# A nanobody at the strand edge of a FliL family protein

The starting design was a 126-residue nanobody directed at a flagellar basal body-associated FliL family protein from Gammaproteobacteria, possibly a single domain of it. Every structure and binding outcome here was computed from models, not measured. Residues are numbered sequentially along each chain, without an antibody numbering scheme.

Target sequence: YVQVRIDIMVMSQQDLSVVEHHQPLIRDAVIELLSKQTEDTLKSLSGREDLRKTLVTTLNETLLPETGKTIIADLLFTKYLYQ

Starting nanobody: QVQLVESGGGSVQAGGSLRLSCAASGNTSGIEVMGWFRQAPGKEREGVAALIIERGSAYYADSVKGRFTVSLDNAKNTVYLQMNSLKPEDTALYYCAALRPSRDGGLVVLSKFNYWGQGTQVTVSA

Computed backbone of the complex, before any changes:
């Protein structure tokens, strides 16, 4: 059981609007990726960092057909509690 | 409430360097990102560099990679932007910005930079 909250960082108003428009697509991609993670990955600091990098890559790939470019600069785990 | 004050702007010839400073004061708890944006006349404000404080890692726009470096002095609550190999295209009003994440929302939240300085002018002549 893990409680996760992800804040998406973008660096322009145009990119912010794109992310807002595609939130359901982004949310579904996040849920799918998280469902594939092992307990060991979720509990470790290195696994958390790998997950963050994979999320950024995956979300940018998911948005690429819609946007033609990489728009997500980074993301922050603003809640990450493992129980 | 966070206050951000930029300094270090000025005029320089192409190929030159400048170092911008942004001093943060007030309640800085919960600030997770500090960064730099710029706005040239007739253009939208764009992100230049950002420092993710907890990780110590940095983001750079493609147009400045290898030329600009963002850093933080925790003791002074000051973020710096070292700008090298400056080009006329770097001419802009440069803003310091800070991001304190919202506490609301579900699994995925969109973070916005919510604190801004007044800006410092950088002018690069050919």
């Amino acid at each position: 059981y893990v409680q996760v909250r992800i804040d998406i960082m973008v660096m322009s108003q145009q990119d912010l609007s794109v992310v807002e428009h595609h939130q359901p697509l982004i949310r579904d991609a996040v849920i799918e990726l998280l469902s594939k993670q092992t307990e060991d990955t979720l509990k470790s600091l290195s696994g958390r960092e790998d997950l963050r990098k994979t999320l950024v890559t995956t979300l940018n790939e998911t948005l690429l057909p819609e946007t033609g470019k990489t728009i997500i600069a980074d993301l922050l785990f603003t809640k990450y509690l493992y129980q | 409430q966070v206050q951000l004050v930029e300094s270090g702007g000025g005029s320089v010839q192409a190929g030159g360097s400048l170092r911008l400073s942004c001093a943060a004061s007030g309640n800085t708890s919960g600030i997770e990102v500090m960064g730099w944006f710029r706005q040239a006349p007739g253009k939208e404000r764009e992100g230049v560099a950002a420092l993710i404080i907890e990780r110590g890692s940095a983001y750079y726009a493609d147009s400045v990679k290898g030329r600009f470096t963002v850093s933080l002095d925790n003791a002074k609550n000051t973020v710096y932007l070292q700008m090298n190999s400056l080009k006329p295209e770097d001419t802009a009003l440069y803003y310091c910005a800070a991001l304190r994440p919202s506490r609301d929302g579900g699994l995925v939240v969109l973070s916005k930079f919510n604190y801004w300085g007044q800006g410092t002018q950088v002018t690069v002549s050919a």

The binder's CDR3 lay along a target strand, with Leu107, Val109 and Ser111 making backbone hydrogen bonds to the target's Ile6 and Ile8. Its side chains reached neighboring helices, where binder Lys112 formed a salt bridge with target Glu20. Framework and CDR2 residues surrounded the target's Met11, and binder Arg55 paired with target Asp74.

Each round tested substitutions in the parent sequence, meaning the best design up to that point.

## The helix face and the Met11 loop

In round 1, swapping L107R and V108L into the parent sequence was predicted to impair binding. Binder Leu107 had rested against target Val4, Val30 and Ile31, whereas arginine kept only the backbone bond to Ile6. Leu108 traded target Val30 for Ile6, Ile26 and Arg27. A charged group probably suited this nonpolar patch poorly, though either substitution could have contributed.

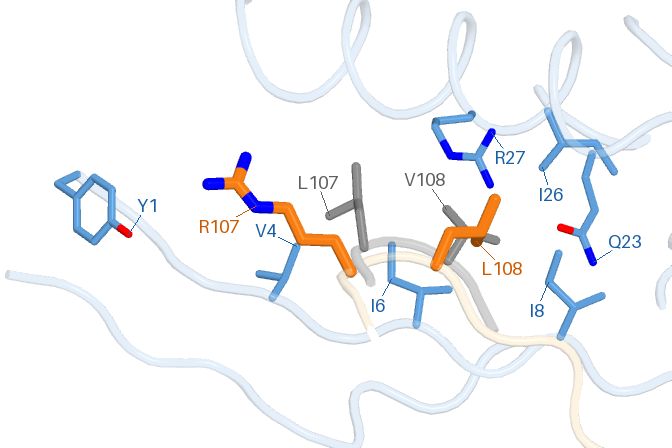
L107R and V108L near target Val4, Ile6, Ile26 and Arg27, with old side chains gray, new ones orange and target residues blue. In every panel, a dashed line is a polar contact in that particular model; some don't hold up in repeat predictions, and the text doesn't count them.

For Y59F with G106Y in round 2, the prediction was much weaker binding. Binder Tyr59 had touched target Met11 and Ala73, while Gly106 only grazed Arg5. The variant could not be placed reliably, so no new contacts explained the loss. Glycine permits backbone shapes that tyrosine resists, which may have mattered.

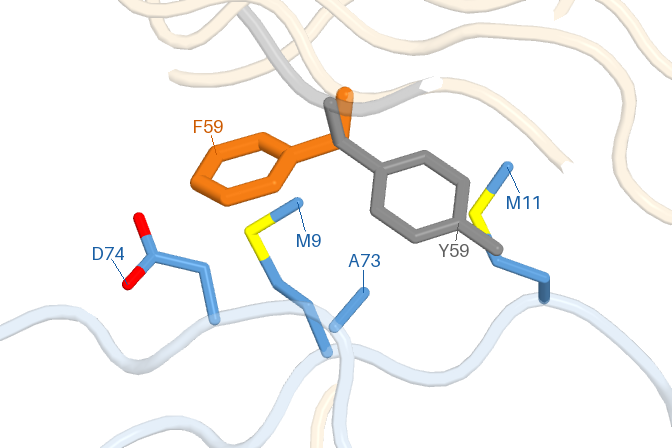
Y59F beside target Met9, Met11, Ala73 and Asp74.

Predicted affinity after K112Y, in round 3, was greatly improved. Binder Lys112 had touched target Leu16 and paired with Glu20. Tyrosine gave up the salt bridge but spread across Val10, Ser12, Gln13 and Leu16. Covering this surface with a broad ring was probably worth more than an ion pair competing with water. K112Y entered the parent sequence.

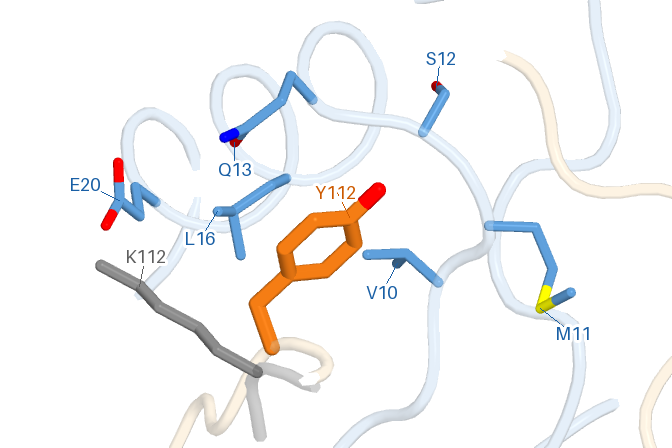
K112Y among target Val10, Ser12, Gln13, Leu16 and Glu20.

## The strand edge and its flanks

Round 4, D104Y, was a probable wash for predicted binding. Aspartate and tyrosine alike only brushed the target's Arg5, suggesting that this side chain had little to do at the interface. The substitution was not kept.

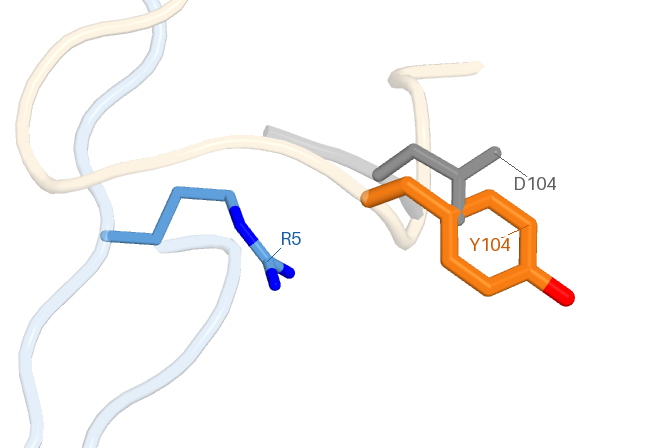
D104Y near target Arg5.

Introducing Y59M and V109L in round 5 sharply impaired predicted binding. Binder Val109 had lain against target Arg5 while bonding to the backbone of Ile6 and Ile8. No trustworthy model of the complex emerged. Valine favors strand geometry more than leucine does, but losing the ring of binder Tyr59 was an equally plausible cause.

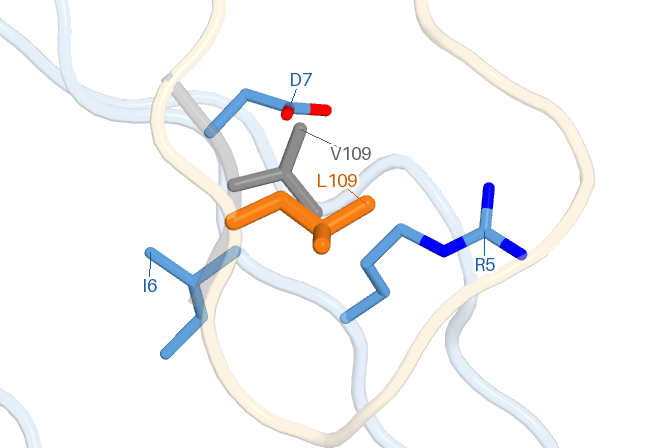
V109L beside target Arg5, Ile6 and Asp7.

Round 6 paired Y59N with L110I, and the computed binding was weaker than the parent's. Binder Asn59 gained a hydrogen bond to target Asp74 but lost Met11 and Ala73. Ile110 kept target Val19 and Glu20 while exchanging Ile8 for Gln23. The new polar bond apparently did not repay the lost nonpolar contact.

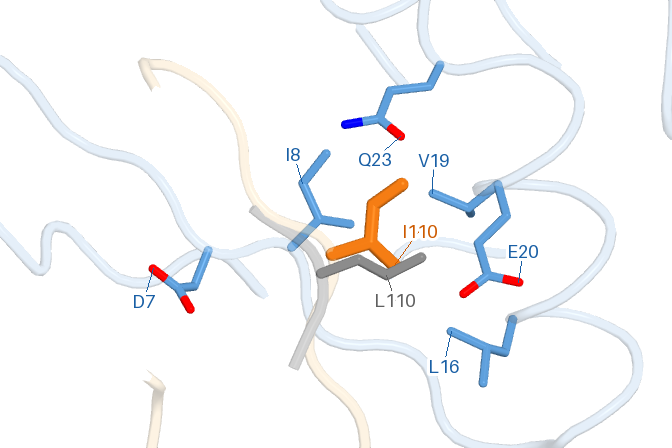
L110I among target Ile8, Val19, Glu20 and Gln23.

Modelled affinity after L107F and L110I, in round 7, was essentially unchanged, and the parent sequence stayed. Binder Phe107 retained leucine's partners and added target Arg27 and Leu34, while Ile110 again lost Ile8. A gain and a loss may have cancelled. Alternatively, both were harmless, which would point to Y59N as the liability in round 6.

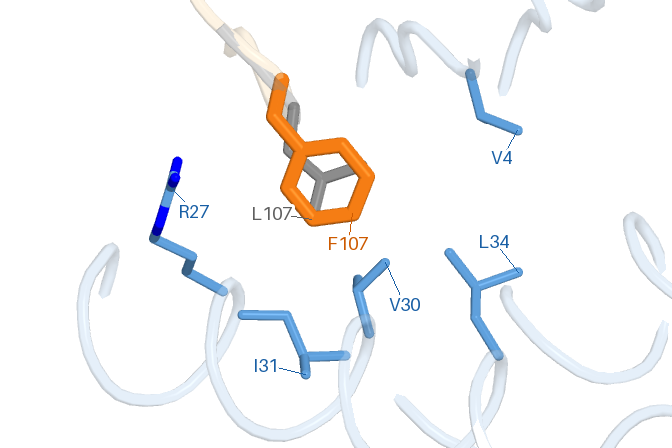
L107F against target Val4, Arg27, Val30, Ile31 and Leu34.

R103E with Y112E, in round 8, brought a large predicted impairment. Binder residue 103 lost its backbone bond to target Arg5, although its neighbors gained bonds there. Glu112 kept only Leu16 from tyrosine's patch. Lost coverage and a negative charge near the target's Glu20 were plausible causes, but the two substitutions were not separated.

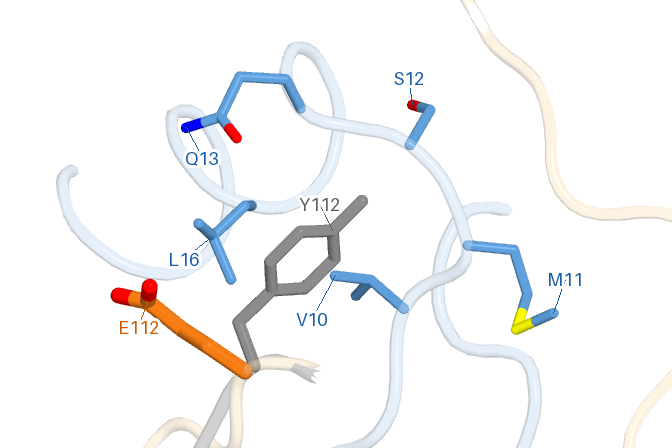
Y112E near target Val10, Ser12, Gln13 and Leu16.

## Around Asp7 and Ile8

Placed in the parent sequence in round 9, P101A and S111N reduced predicted binding. Binder Pro101 had leaned on target Thr78, which alanine scarcely reached. Asn111 preserved serine's hydrogen bonds to target Asp7 and added some packing against it. Losing proline's contact and rigidity may have been the cost, though asparagine was not tested alone.

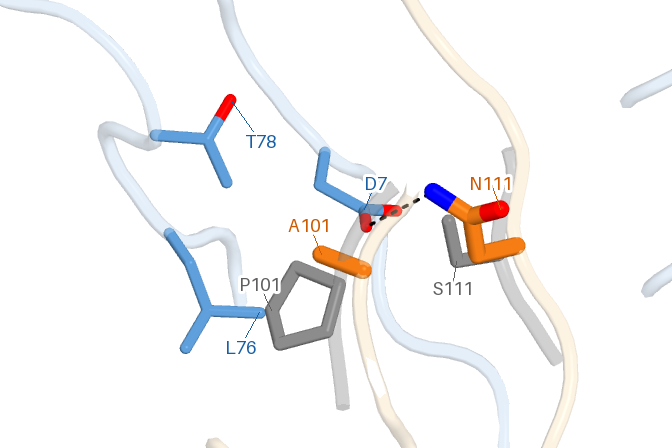
S111N and P101A near target Asp7, Leu76 and Thr78.

For S111T with F113W in round 10, the prediction was stronger binding. Binder Thr111 maintained the bonds to target Asp7. Where Phe113 had touched only Met11, tryptophan also reached Met9 and hydrogen-bonded to the backbone of Val10. Its larger ring and NH donor offered a likely explanation, although threonine's preference for strands could also have helped. Both substitutions were carried forward.

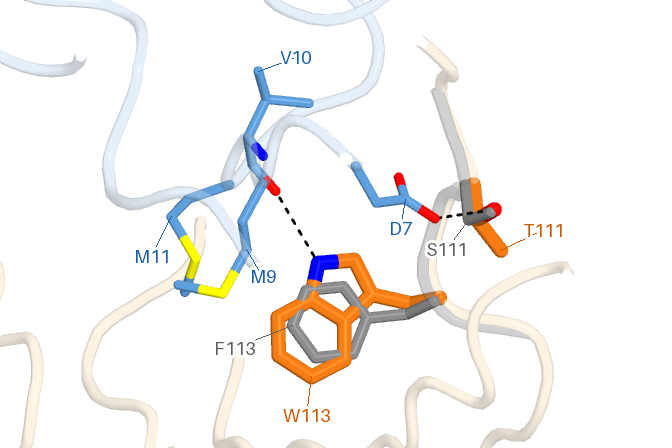
F113W and S111T beside target Asp7, Met9, Val10 and Met11.

Predicted affinity after D104Y and L110F, in round 11, was improved. Binder Tyr104 again made only glancing contact with target Arg5. Phe110 kept Ile8, Val19 and Glu20, released Leu16, and reached Gln23 and Ile26. Since D104Y alone had been neutral in an earlier parent, the gain probably came from phenylalanine filling the space between strand and helix. Both joined the parent sequence.

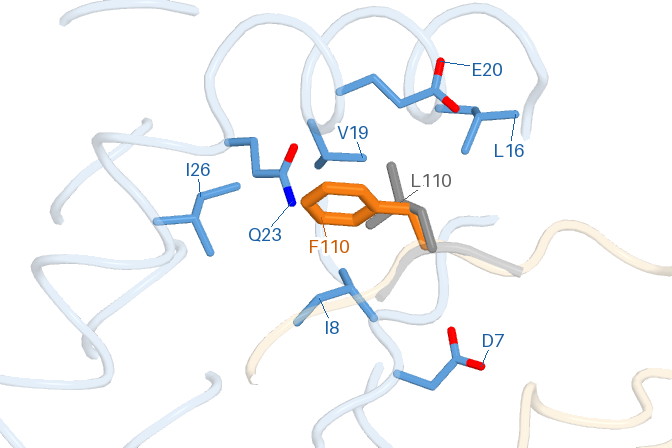
L110F among target Ile8, Leu16, Val19, Glu20, Gln23 and Ile26.

## Asp74 and the Val30 patch

Round 12, R55I with L107I, gave a severe predicted impairment. Binder Arg55 had formed a salt bridge with target Asp74, despite lying close to the like-charged Arg52. The variant had no dependable bound structure. Isoleucine could not supply that bridge, and at binder position 107 its early branching may have fitted poorly against target Val4, Val30 and Ile31.

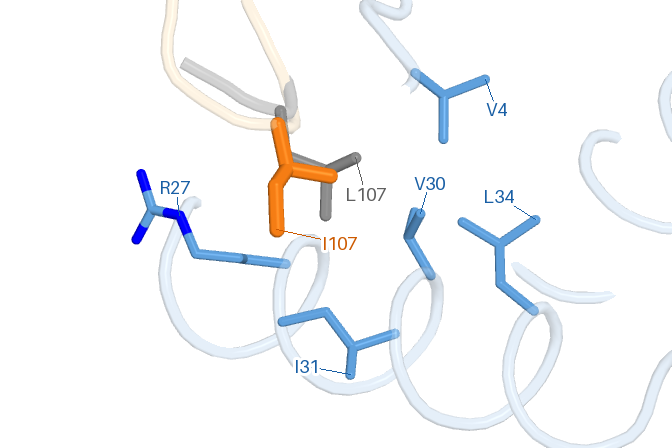
L107I beside target Val4, Val30 and Ile31.

Swapping in R55E and L107W in round 13 was also predicted to weaken binding greatly. Again the docking was too uncertain to yield new contacts. Glutamate might have complemented target Arg52 but repelled Asp74, and tryptophan might have crowded the patch that had accepted phenylalanine. Both rounds removed binder Arg55, yet neither isolated it.

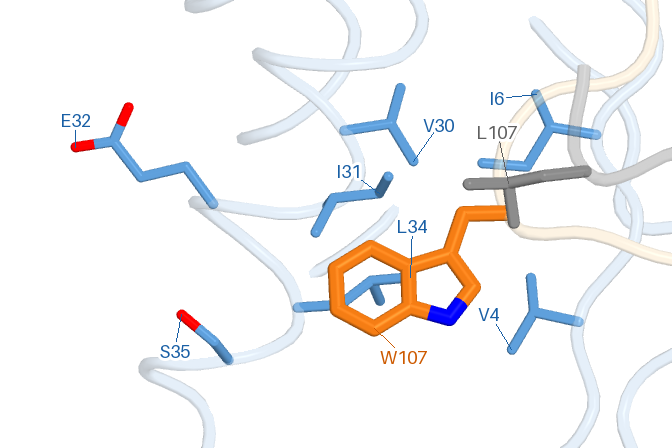
L107W near target Val4, Val30, Ile31 and Leu34, with the variant laid onto the earlier design's pose.

## The surface from Asp7 to Leu16

For S102P with Y112P in round 14, computed binding was weaker. Binder Ser102 lost its backbone bond to target Asp7. Pro112 retained only Leu16, giving up Val10, Ser12 and Gln13, including a hydrogen bond to the Gln13 backbone. Proline lacks both a backbone NH and tyrosine's reach, so either site could have suffered.

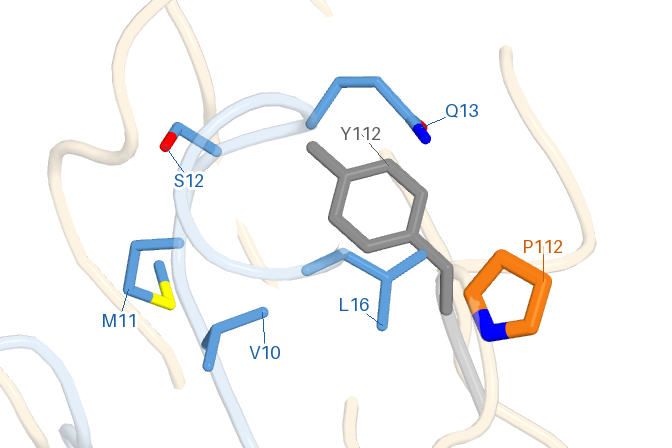
Y112P near target Val10, Ser12, Gln13 and Leu16.

Predicted affinity after Y112K, in round 15, was greatly reduced. Lysine touched only target Leu16 and did not recover its original salt bridge with Glu20. This single reversal mirrored round 3, supporting the inference that tyrosine's broad coverage mattered.

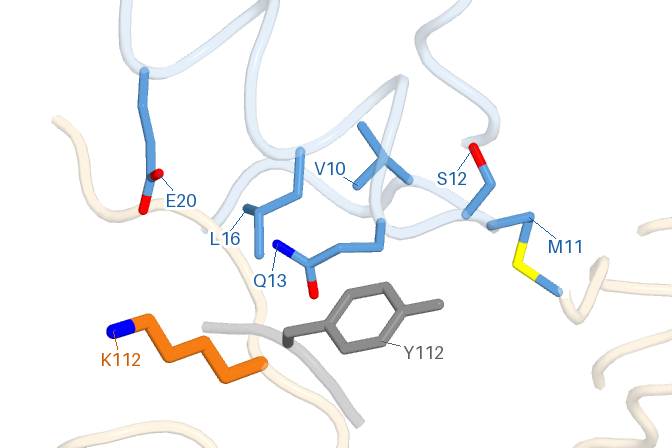
Y112K among target Val10, Gln13, Leu16 and Glu20.

Y59I with T111R, in round 16, produced a large predicted loss. Binder Ile59 touched target Ala73 and Asp74 but left Met11, as did Trp113. Arg111 lost threonine's hydrogen bonds to Asp7 and hardly met the strand. Despite its complementary charge, arginine was perhaps too long for this close approach, though Y59I may have shared the blame.

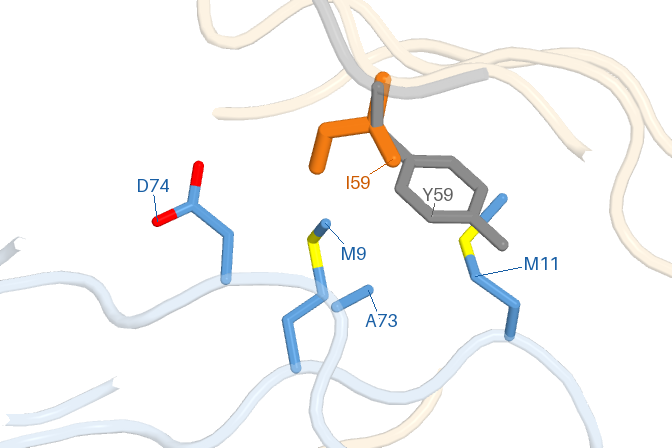
Y59I beside target Met9, Met11, Ala73 and Asp74.

## What the target wanted

The best design came from round 11 and carried D104Y, L110F, S111T, K112Y and F113W. It was predicted to bind far better than the start, with a confidently modelled interface.

Final nanobody: QVQLVESGGGSVQAGGSLRLSCAASGNTSGIEVMGWFRQAPGKEREGVAALIIERGSAYYADSVKGRFTVSLDNAKNTVYLQMNSLKPEDTALYYCAALRPSRYGGLVVFTYWNYWGQGTQVTVSA

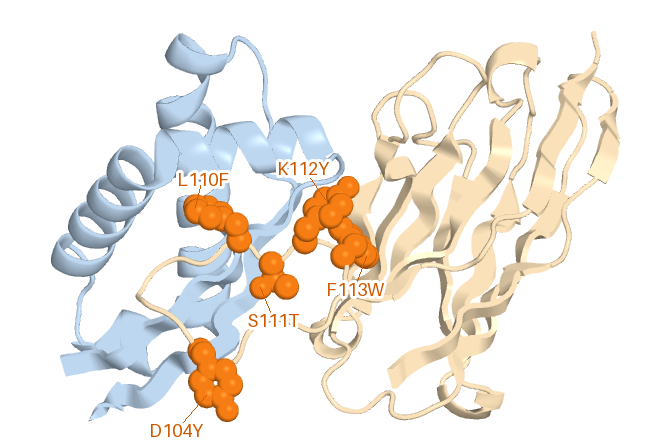
The whole final complex, with the target pale blue, the binder pale orange and side chains that differ from the start as orange spheres.

The predictions favored a CDR3 paired with the target's strand through binder Leu107 and Val109, followed by aromatic side chains. The clearest preference was tyrosine at binder position 112, spanning target Val10 to Leu16. Phenylalanine at 110 suited the space beside target Ile8 and Ile26, and tryptophan at 113, tested only with Thr111, suited Met9 and Met11. Binder position 111 appeared to want a small hydroxyl side chain for target Asp7, and 107 a hydrophobe such as leucine or phenylalanine. Position 104 seemed permissive.

On the less direct evidence of paired substitutions, the predictions also favored keeping binder Arg55, Tyr59, Pro101, Gly106 and Val109. They argued against arginine at 107 or 111 and, most firmly, against giving up the ring at 112.